# Side-chain requirements for a nanobody against a CBS domain-containing protein

The site on this CBS domain-containing protein from Gammaproteobacteria poses a mixed chemical problem. A helix, a strand and the neighbouring loops present nonpolar side chains close to charged groups and backbone amides. A binder has to cover the nonpolar surface while compensating any polar group that it removes from water.

Target sequence: MSKGTIKTVKDVMNQNFCRVDGLLTVEDAVTLMQRSNARVLIVNKRDEQDEYGILLLSDIAKKVLAKNLSPERVNIYEIMSKPALCIRSQMQIRFCARLFNKFGLAVAPVVDKEDDIIGVINYDDLVLSGLPNL

Starting nanobody (VHH) sequence: EVQLVESGGGLVQPGRSLTLSCAASGFTIINESMGWYRQAPGKQRELVALINPVRTEYADSVKGRFTISRDNAKNSIYLQMNSLRPEDTALYYCAKLIGSVRGFGSAKPDYWGQGTQVTVSS

All structures and binding changes come from a computational model that assesses predicted interfaces, and none is measured. Each round edits the parent, meaning the best design so far, and is compared with it.

In the starting complex, binder I30 and N31 in CDR1 sit by the target loop around N37. Binder P53, V54 and R55 in CDR2 face the target helix that carries D28, T31, L32 and R35. In CDR3, binder V101 rests against target L24 and L32.

## 1. P53I

The sequence containing P53I is predicted to bind the target far more loosely. The parent's proline lies against target R35 and S36, at the end of the helix, whereas the variant cannot be placed reliably. Proline restricts backbone rotation, so its loss may disturb the shape of CDR2.

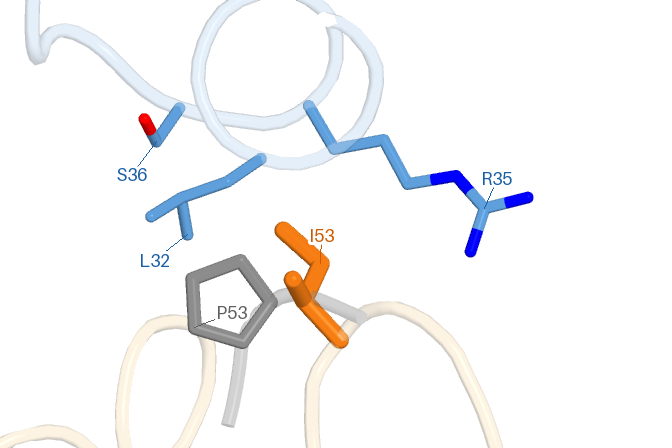
P53I is shown with the old side chain in gray, the new one in orange, and target L32, R35 and S36 in blue. Only one of the repeated predictions is pictured each time, with dashes for its possible hydrogen bonds; the description keeps to bonds found in a majority of the models.

## 2. P53D + R102E

The computed annotation for P53D + R102E is strongly affinity-reducing. The proline by the target helix is again removed, and an acid replaces CDR3 R102, which only grazes target D21. Charge repulsion is plausible, but the variant has no dependable geometry and the two effects cannot be separated.

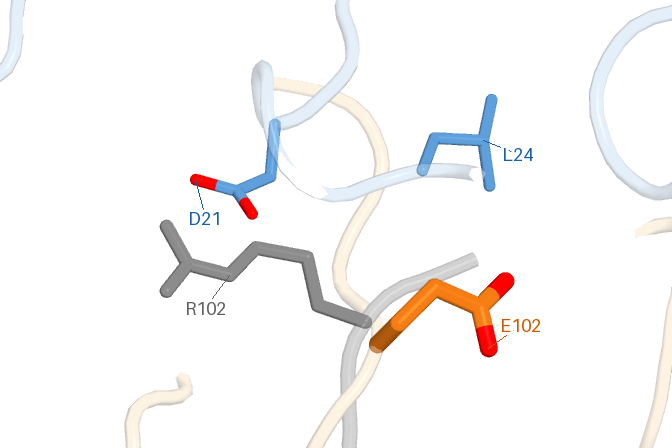
R102E is shown near target D21 and L24, with the variant laid onto the parent's pose.

## 3. N31T + S100N

In the model, N31T + S100N hurts binding. Binder N31 hydrogen-bonds to the backbone of target Q15, F17, N37 and A38, while binder S100 has marginal contact with target L32. The shorter threonine may fail to reach those backbone groups, although the variant's placement is uncertain and either edit could be responsible.

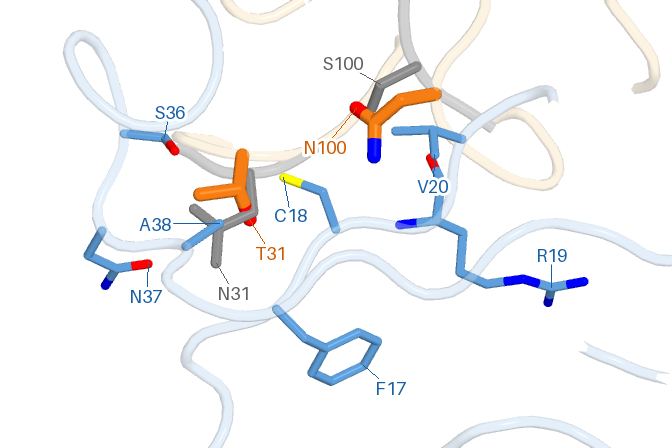
N31T + S100N is overlaid on the parent's pose, by target F17 to V20 and S36 to A38.

## 4. V54L

With V54L, the nanobody is predicted to bind more tightly. Valine contacts target T31 and L32, and leucine keeps both while extending to D28. Fuller coverage of the helix probably outweighs the loss of hydrogen bonds from the position 54 backbone to target R35 and from binder N31 to target F17. V54L is carried forward.

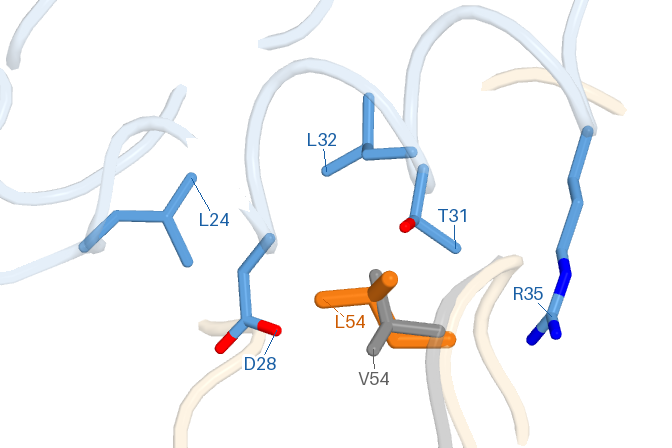
V54L is shown with target L24, D28, T31, L32 and R35.

## 5. I30K

I30K is modelled as strongly affinity-reducing. The CDR1 isoleucine rests on target S36 and N37, and no reliable complex emerges with lysine. Although these target residues are polar, they appear to suit a compact nonpolar neighbour better than a long, charged one.

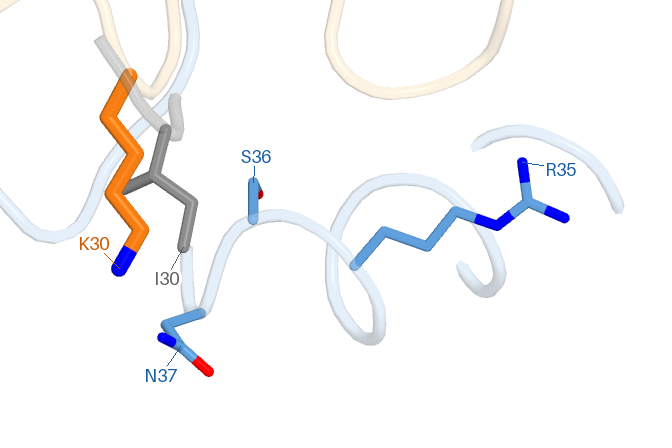
I30K is shown beside target R35, S36 and N37.

## 6. L54N + R102F

Evaluation of L54N + R102F predicts severe harm to binding. The pair puts an amide where leucine covers the target helix and removes the salt bridge that binder R102 now forms with target D21. The variant's binding mode is unresolved, and the loss cannot be assigned to either edit.

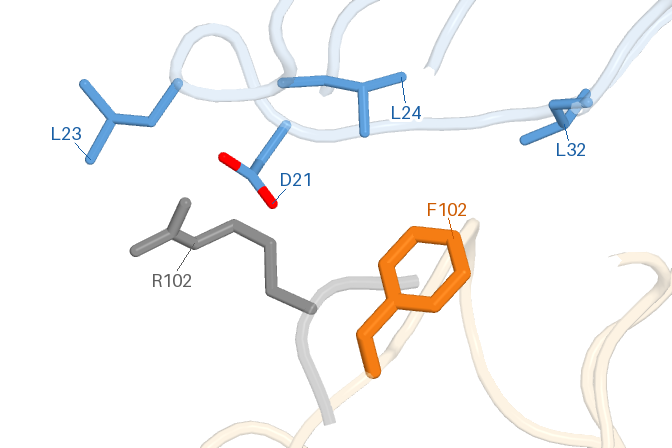
R102F is superimposed on the parent's pose, near target D21, L23, L24 and L32.

## 7. I30S

The sequence containing I30S is expected to bind more loosely. Serine offers little of the hydrocarbon surface that isoleucine sets against target S36 and N37. Lost packing is a reasonable inference, though there is no trustworthy variant structure to confirm it.

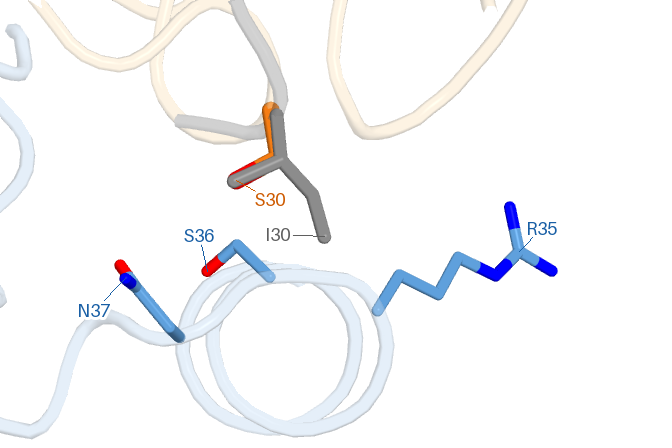
I30S is shown beside target R35, S36 and N37.

## 8. R102N

The predicted annotation for R102N is strongly affinity-enhancing. Arginine contacts target L23 and forms a salt bridge with D21, whereas asparagine hydrogen-bonds to the D21 backbone and touches L24. Binder S100 also gains hydrogen bonds to the backbone of target V20 and D21.

The shorter side chain may let this version of CDR3 settle against the target's main chain, offsetting losses in CDR2 that include the salt bridge from binder R55 to target D28. R102N joins V54L in the parent.

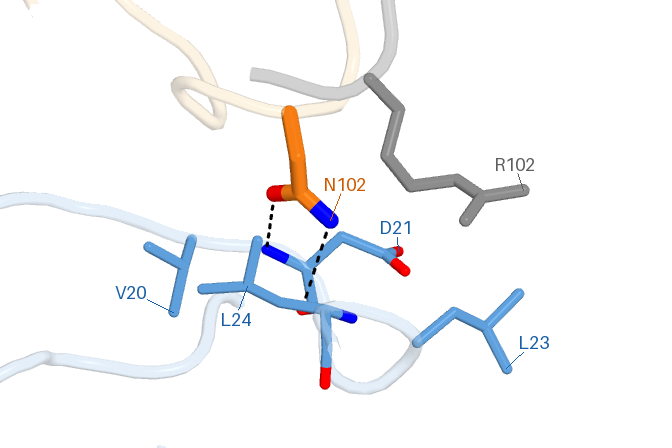
R102N is shown with target V20, D21, L23 and L24.

## 9. P53L

P53L greatly hurts computed binding. Leucine still meets target R35 and S36 but lacks proline's contact with L32. The salt bridge from binder R55 to target D28 returns, yet binder I30 and N31 lose contacts with target N37, and N31 leaves target C18. Position 53 therefore seems to influence how CDR1 sits as well.

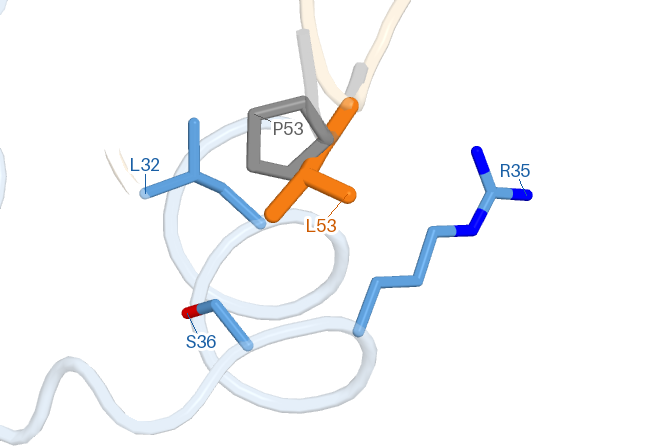
P53L is shown against target L32, R35 and S36.

## 10. G99E + S100I

The variant containing G99E + S100I is predicted to bind more tightly. Where glycine hardly reaches the target, glutamate lies along target R19, V20 and D21 and hydrogen-bonds to N44, despite the nearby negative charge of D21. Isoleucine gives up serine's hydroxyl but contacts target C18, V20 and L32, and its backbone pairs with those of R19 and D21.

Filling the nonpolar space between strand and helix plausibly helps, although neither edit is tested alone. Binder N102 loses its contacts with target D21. Both edits enter the parent.

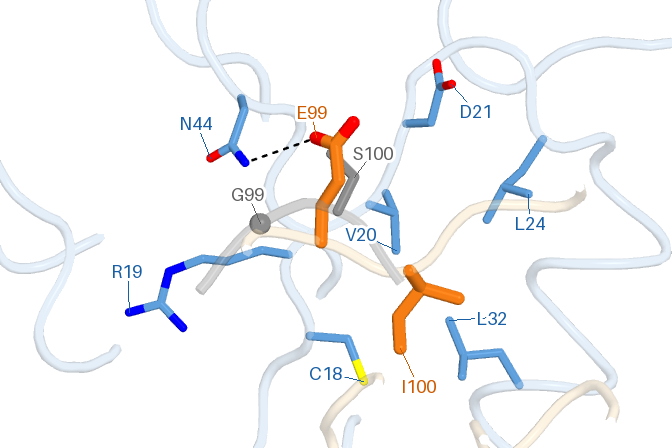
G99E + S100I is shown with target C18 to D21, L24, L32 and N44.

## 11. I98F + N102S

I98F + N102S is computed to be roughly affinity-neutral. Phenylalanine makes fuller contact with target N44 than isoleucine does, and serine trades asparagine's contact with target L24 for contact with L23 and hydrogen bonds to D21. Binder I30 loses target S36 and binder I100 loses target V20, so gains and losses may cancel. Neither edit is retained.

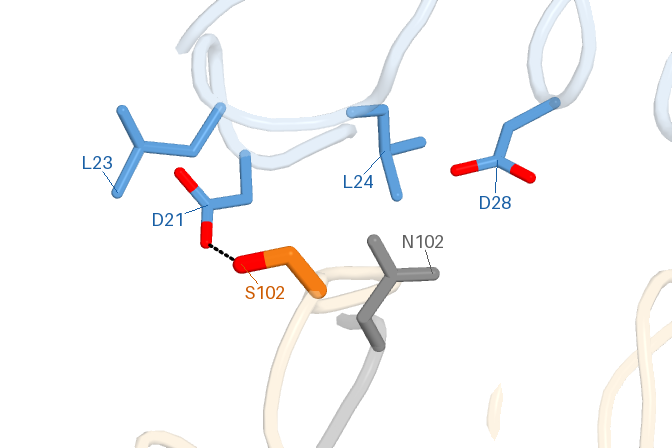
N102S is shown with target D21, L23, L24 and D28.

## 12. P53E

In the model, P53E hurts binding severely. The parent's proline contacts target L32 and R35, with a backbone hydrogen bond to R35, and the glutamate variant finds no well-defined position. Any attraction to the target arginine apparently fails to compensate for losing the ring.

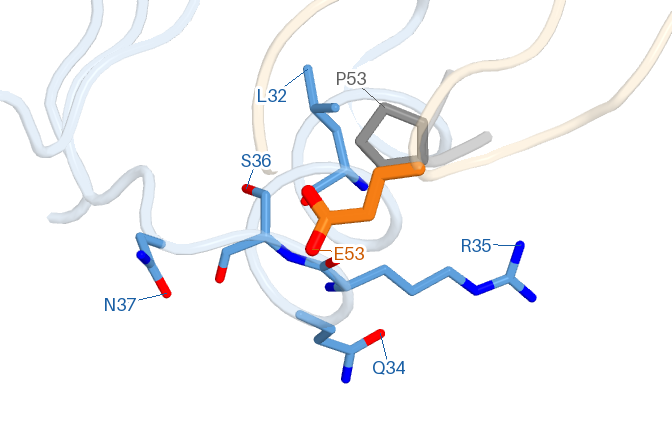
P53E is laid onto the parent's pose, near target L32 and Q34 to N37.

## 13. I30S

On the current parent, I30S gives looser predicted binding. Serine hydrogen-bonds to target N37 in place of isoleucine's packing against S36 and N37, and binder N31 loses its bonds to the backbone of target N37 and A38. The new polar contact seems a poor exchange, in agreement with round 7.

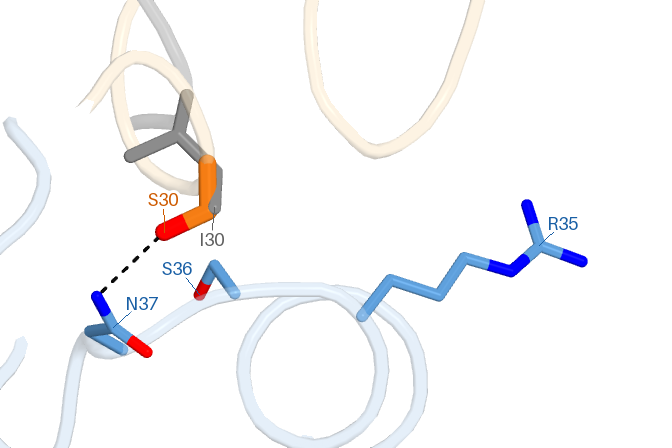
I30S is shown with target R35, S36 and N37.

## 14. L54M

The computed annotation for L54M is strongly affinity-reducing. Leucine spans target L24, D28, T31 and L32, while methionine retains only D28 and L32. The backbone hydrogen bonds from binder positions 53 and 54 to target R35 also disappear. Both side chains are nonpolar, so the difference probably reflects a better fit for the branched shape.

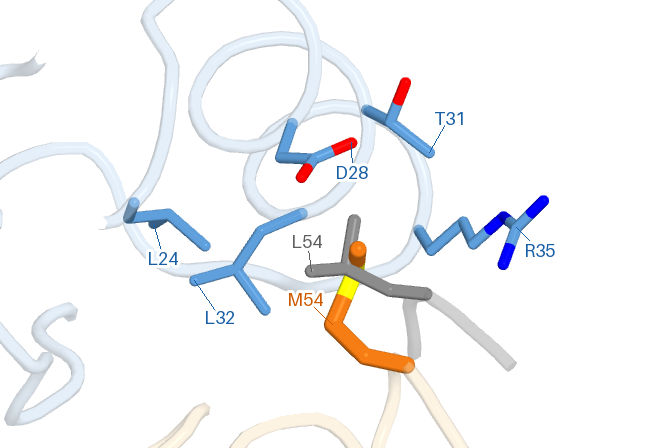
L54M is shown with target L24, D28, T31, L32 and R35.

## 15. N102R + G103Y

N102R + G103Y helps modelled binding. Arginine keeps the contact with target L24, adds L23 and hydrogen-bonds to the L23 backbone, without its earlier salt bridge to D21. Neither glycine nor tyrosine at binder position 103 touches the target consistently.

The contrast with round 8 suggests that the preference at position 102 depends on the surrounding loop, which now carries E99, I100 and Y103. Tyrosine might alter the loop's shape, but the contacts do not establish its role. The pair is carried forward.

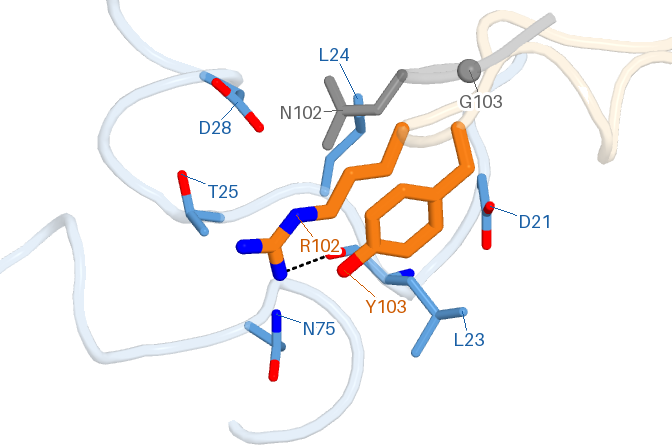
N102R + G103Y is shown with target D21, L23, L24, T25, D28 and N75.

## 16. P53S + V101H

The sequence containing P53S + V101H is predicted to bind much more loosely. In the parent, binder P53 sits against target L32, R35 and S36, while V101 only skims target D21 and L24. The variant cannot be positioned with confidence. Loss of proline would fit the earlier rounds, but histidine may also contribute.

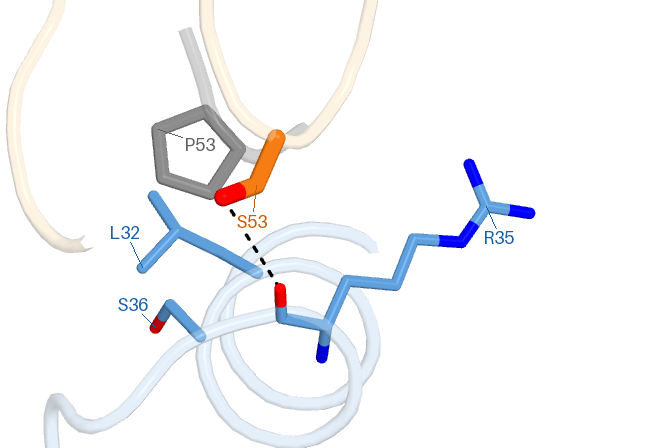
P53S is shown against target L32, R35 and S36.

## 17. I100E

I100E is modelled as strongly affinity-reducing. Glutamate contacts target R19, V20 and L32 and keeps the backbone pairing with R19, but it loses C18 and the pairing with D21. Binder N31 also loses its contacts with target F17. The cost of stripping water from a carboxylate in this largely nonpolar space is a likely cause.

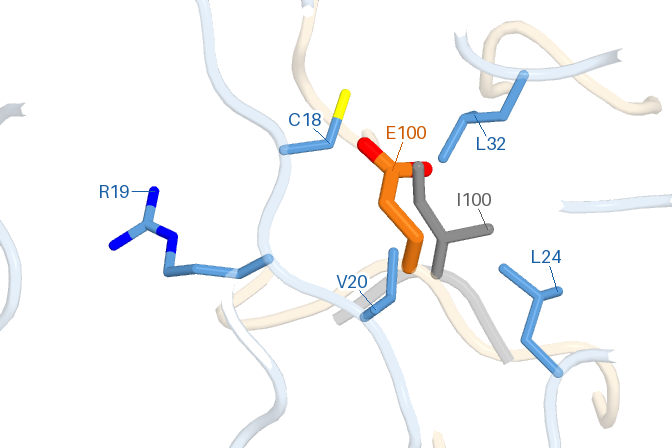
I100E is shown with target C18, R19, V20, L24 and L32.

## 18. I100P

Evaluation of I100P predicts a large loss of binding. Proline touches target V20 and N44 instead of C18 and L32, and the backbone hydrogen bonds to target R19 and D21 are gone. With no amide hydrogen and a constrained backbone, proline is probably unable to support this pairing.

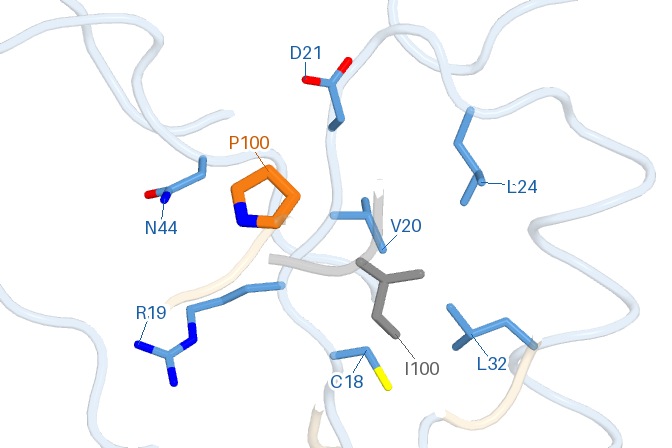
I100P is shown with target C18 to D21, L24, L32 and N44.

## The resulting design

The best design is the one from round 15, which is predicted to bind far more tightly than the start. It carries V54L + G99E + S100I + G103Y, with position 102 back at its original arginine.

Final sequence: EVQLVESGGGLVQPGRSLTLSCAASGFTIINESMGWYRQAPGKQRELVALINPLRTEYADSVKGRFTISRDNAKNSIYLQMNSLRPEDTALYYCAKLIEIVRYFGSAKPDYWGQGTQVTVSS

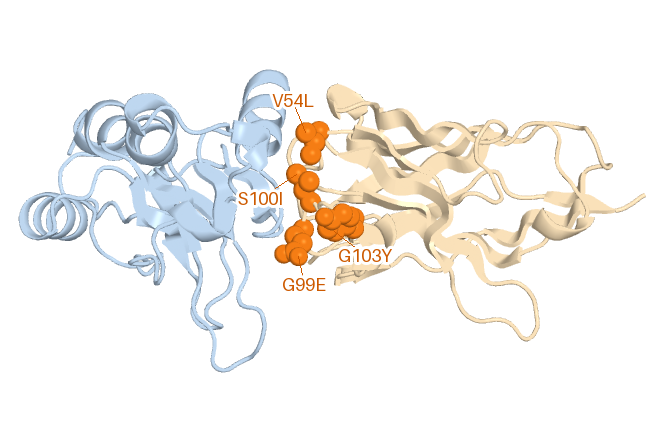
The final complex is shown with the target in pale blue, the binder in pale orange, and side chains that differ from the start as orange spheres.

Its interface is modelled with confidence and involves all three CDRs. Target R19 forms a salt bridge with binder E32, although it also lies near the like charge of binder K96.

## What this target wants from a binder

At the target helix, the predictions favor proline at binder position 53 and leucine at 54. Every variant lacking that proline fares far worse, whether the replacement is nonpolar or polar. At 54, valine ranks below leucine and methionine far below it.

Along the target strand, they favor a residue such as isoleucine at binder position 100, which covers target C18 and L32 while its backbone pairs with R19 and D21. Glutamate and proline should be avoided there. Glutamate is accommodated at binder position 99, where it hydrogen-bonds to target N44, although its benefit is seen only together with S100I.

In CDR1, the predictions favor the nonpolar I30 over serine or lysine. They also support keeping N31 for its hydrogen bonds to the target backbone, with the caveat that it is changed only in a pair.

Binder position 102 depends on context. The favored variants introduce asparagine or, together with Y103, arginine, and each hydrogen-bonds to the backbone of the target loop around D21 and L23. Overall, the predictions favor close nonpolar fit and backbone hydrogen bonding, and they give little reason to trade either for a salt bridge.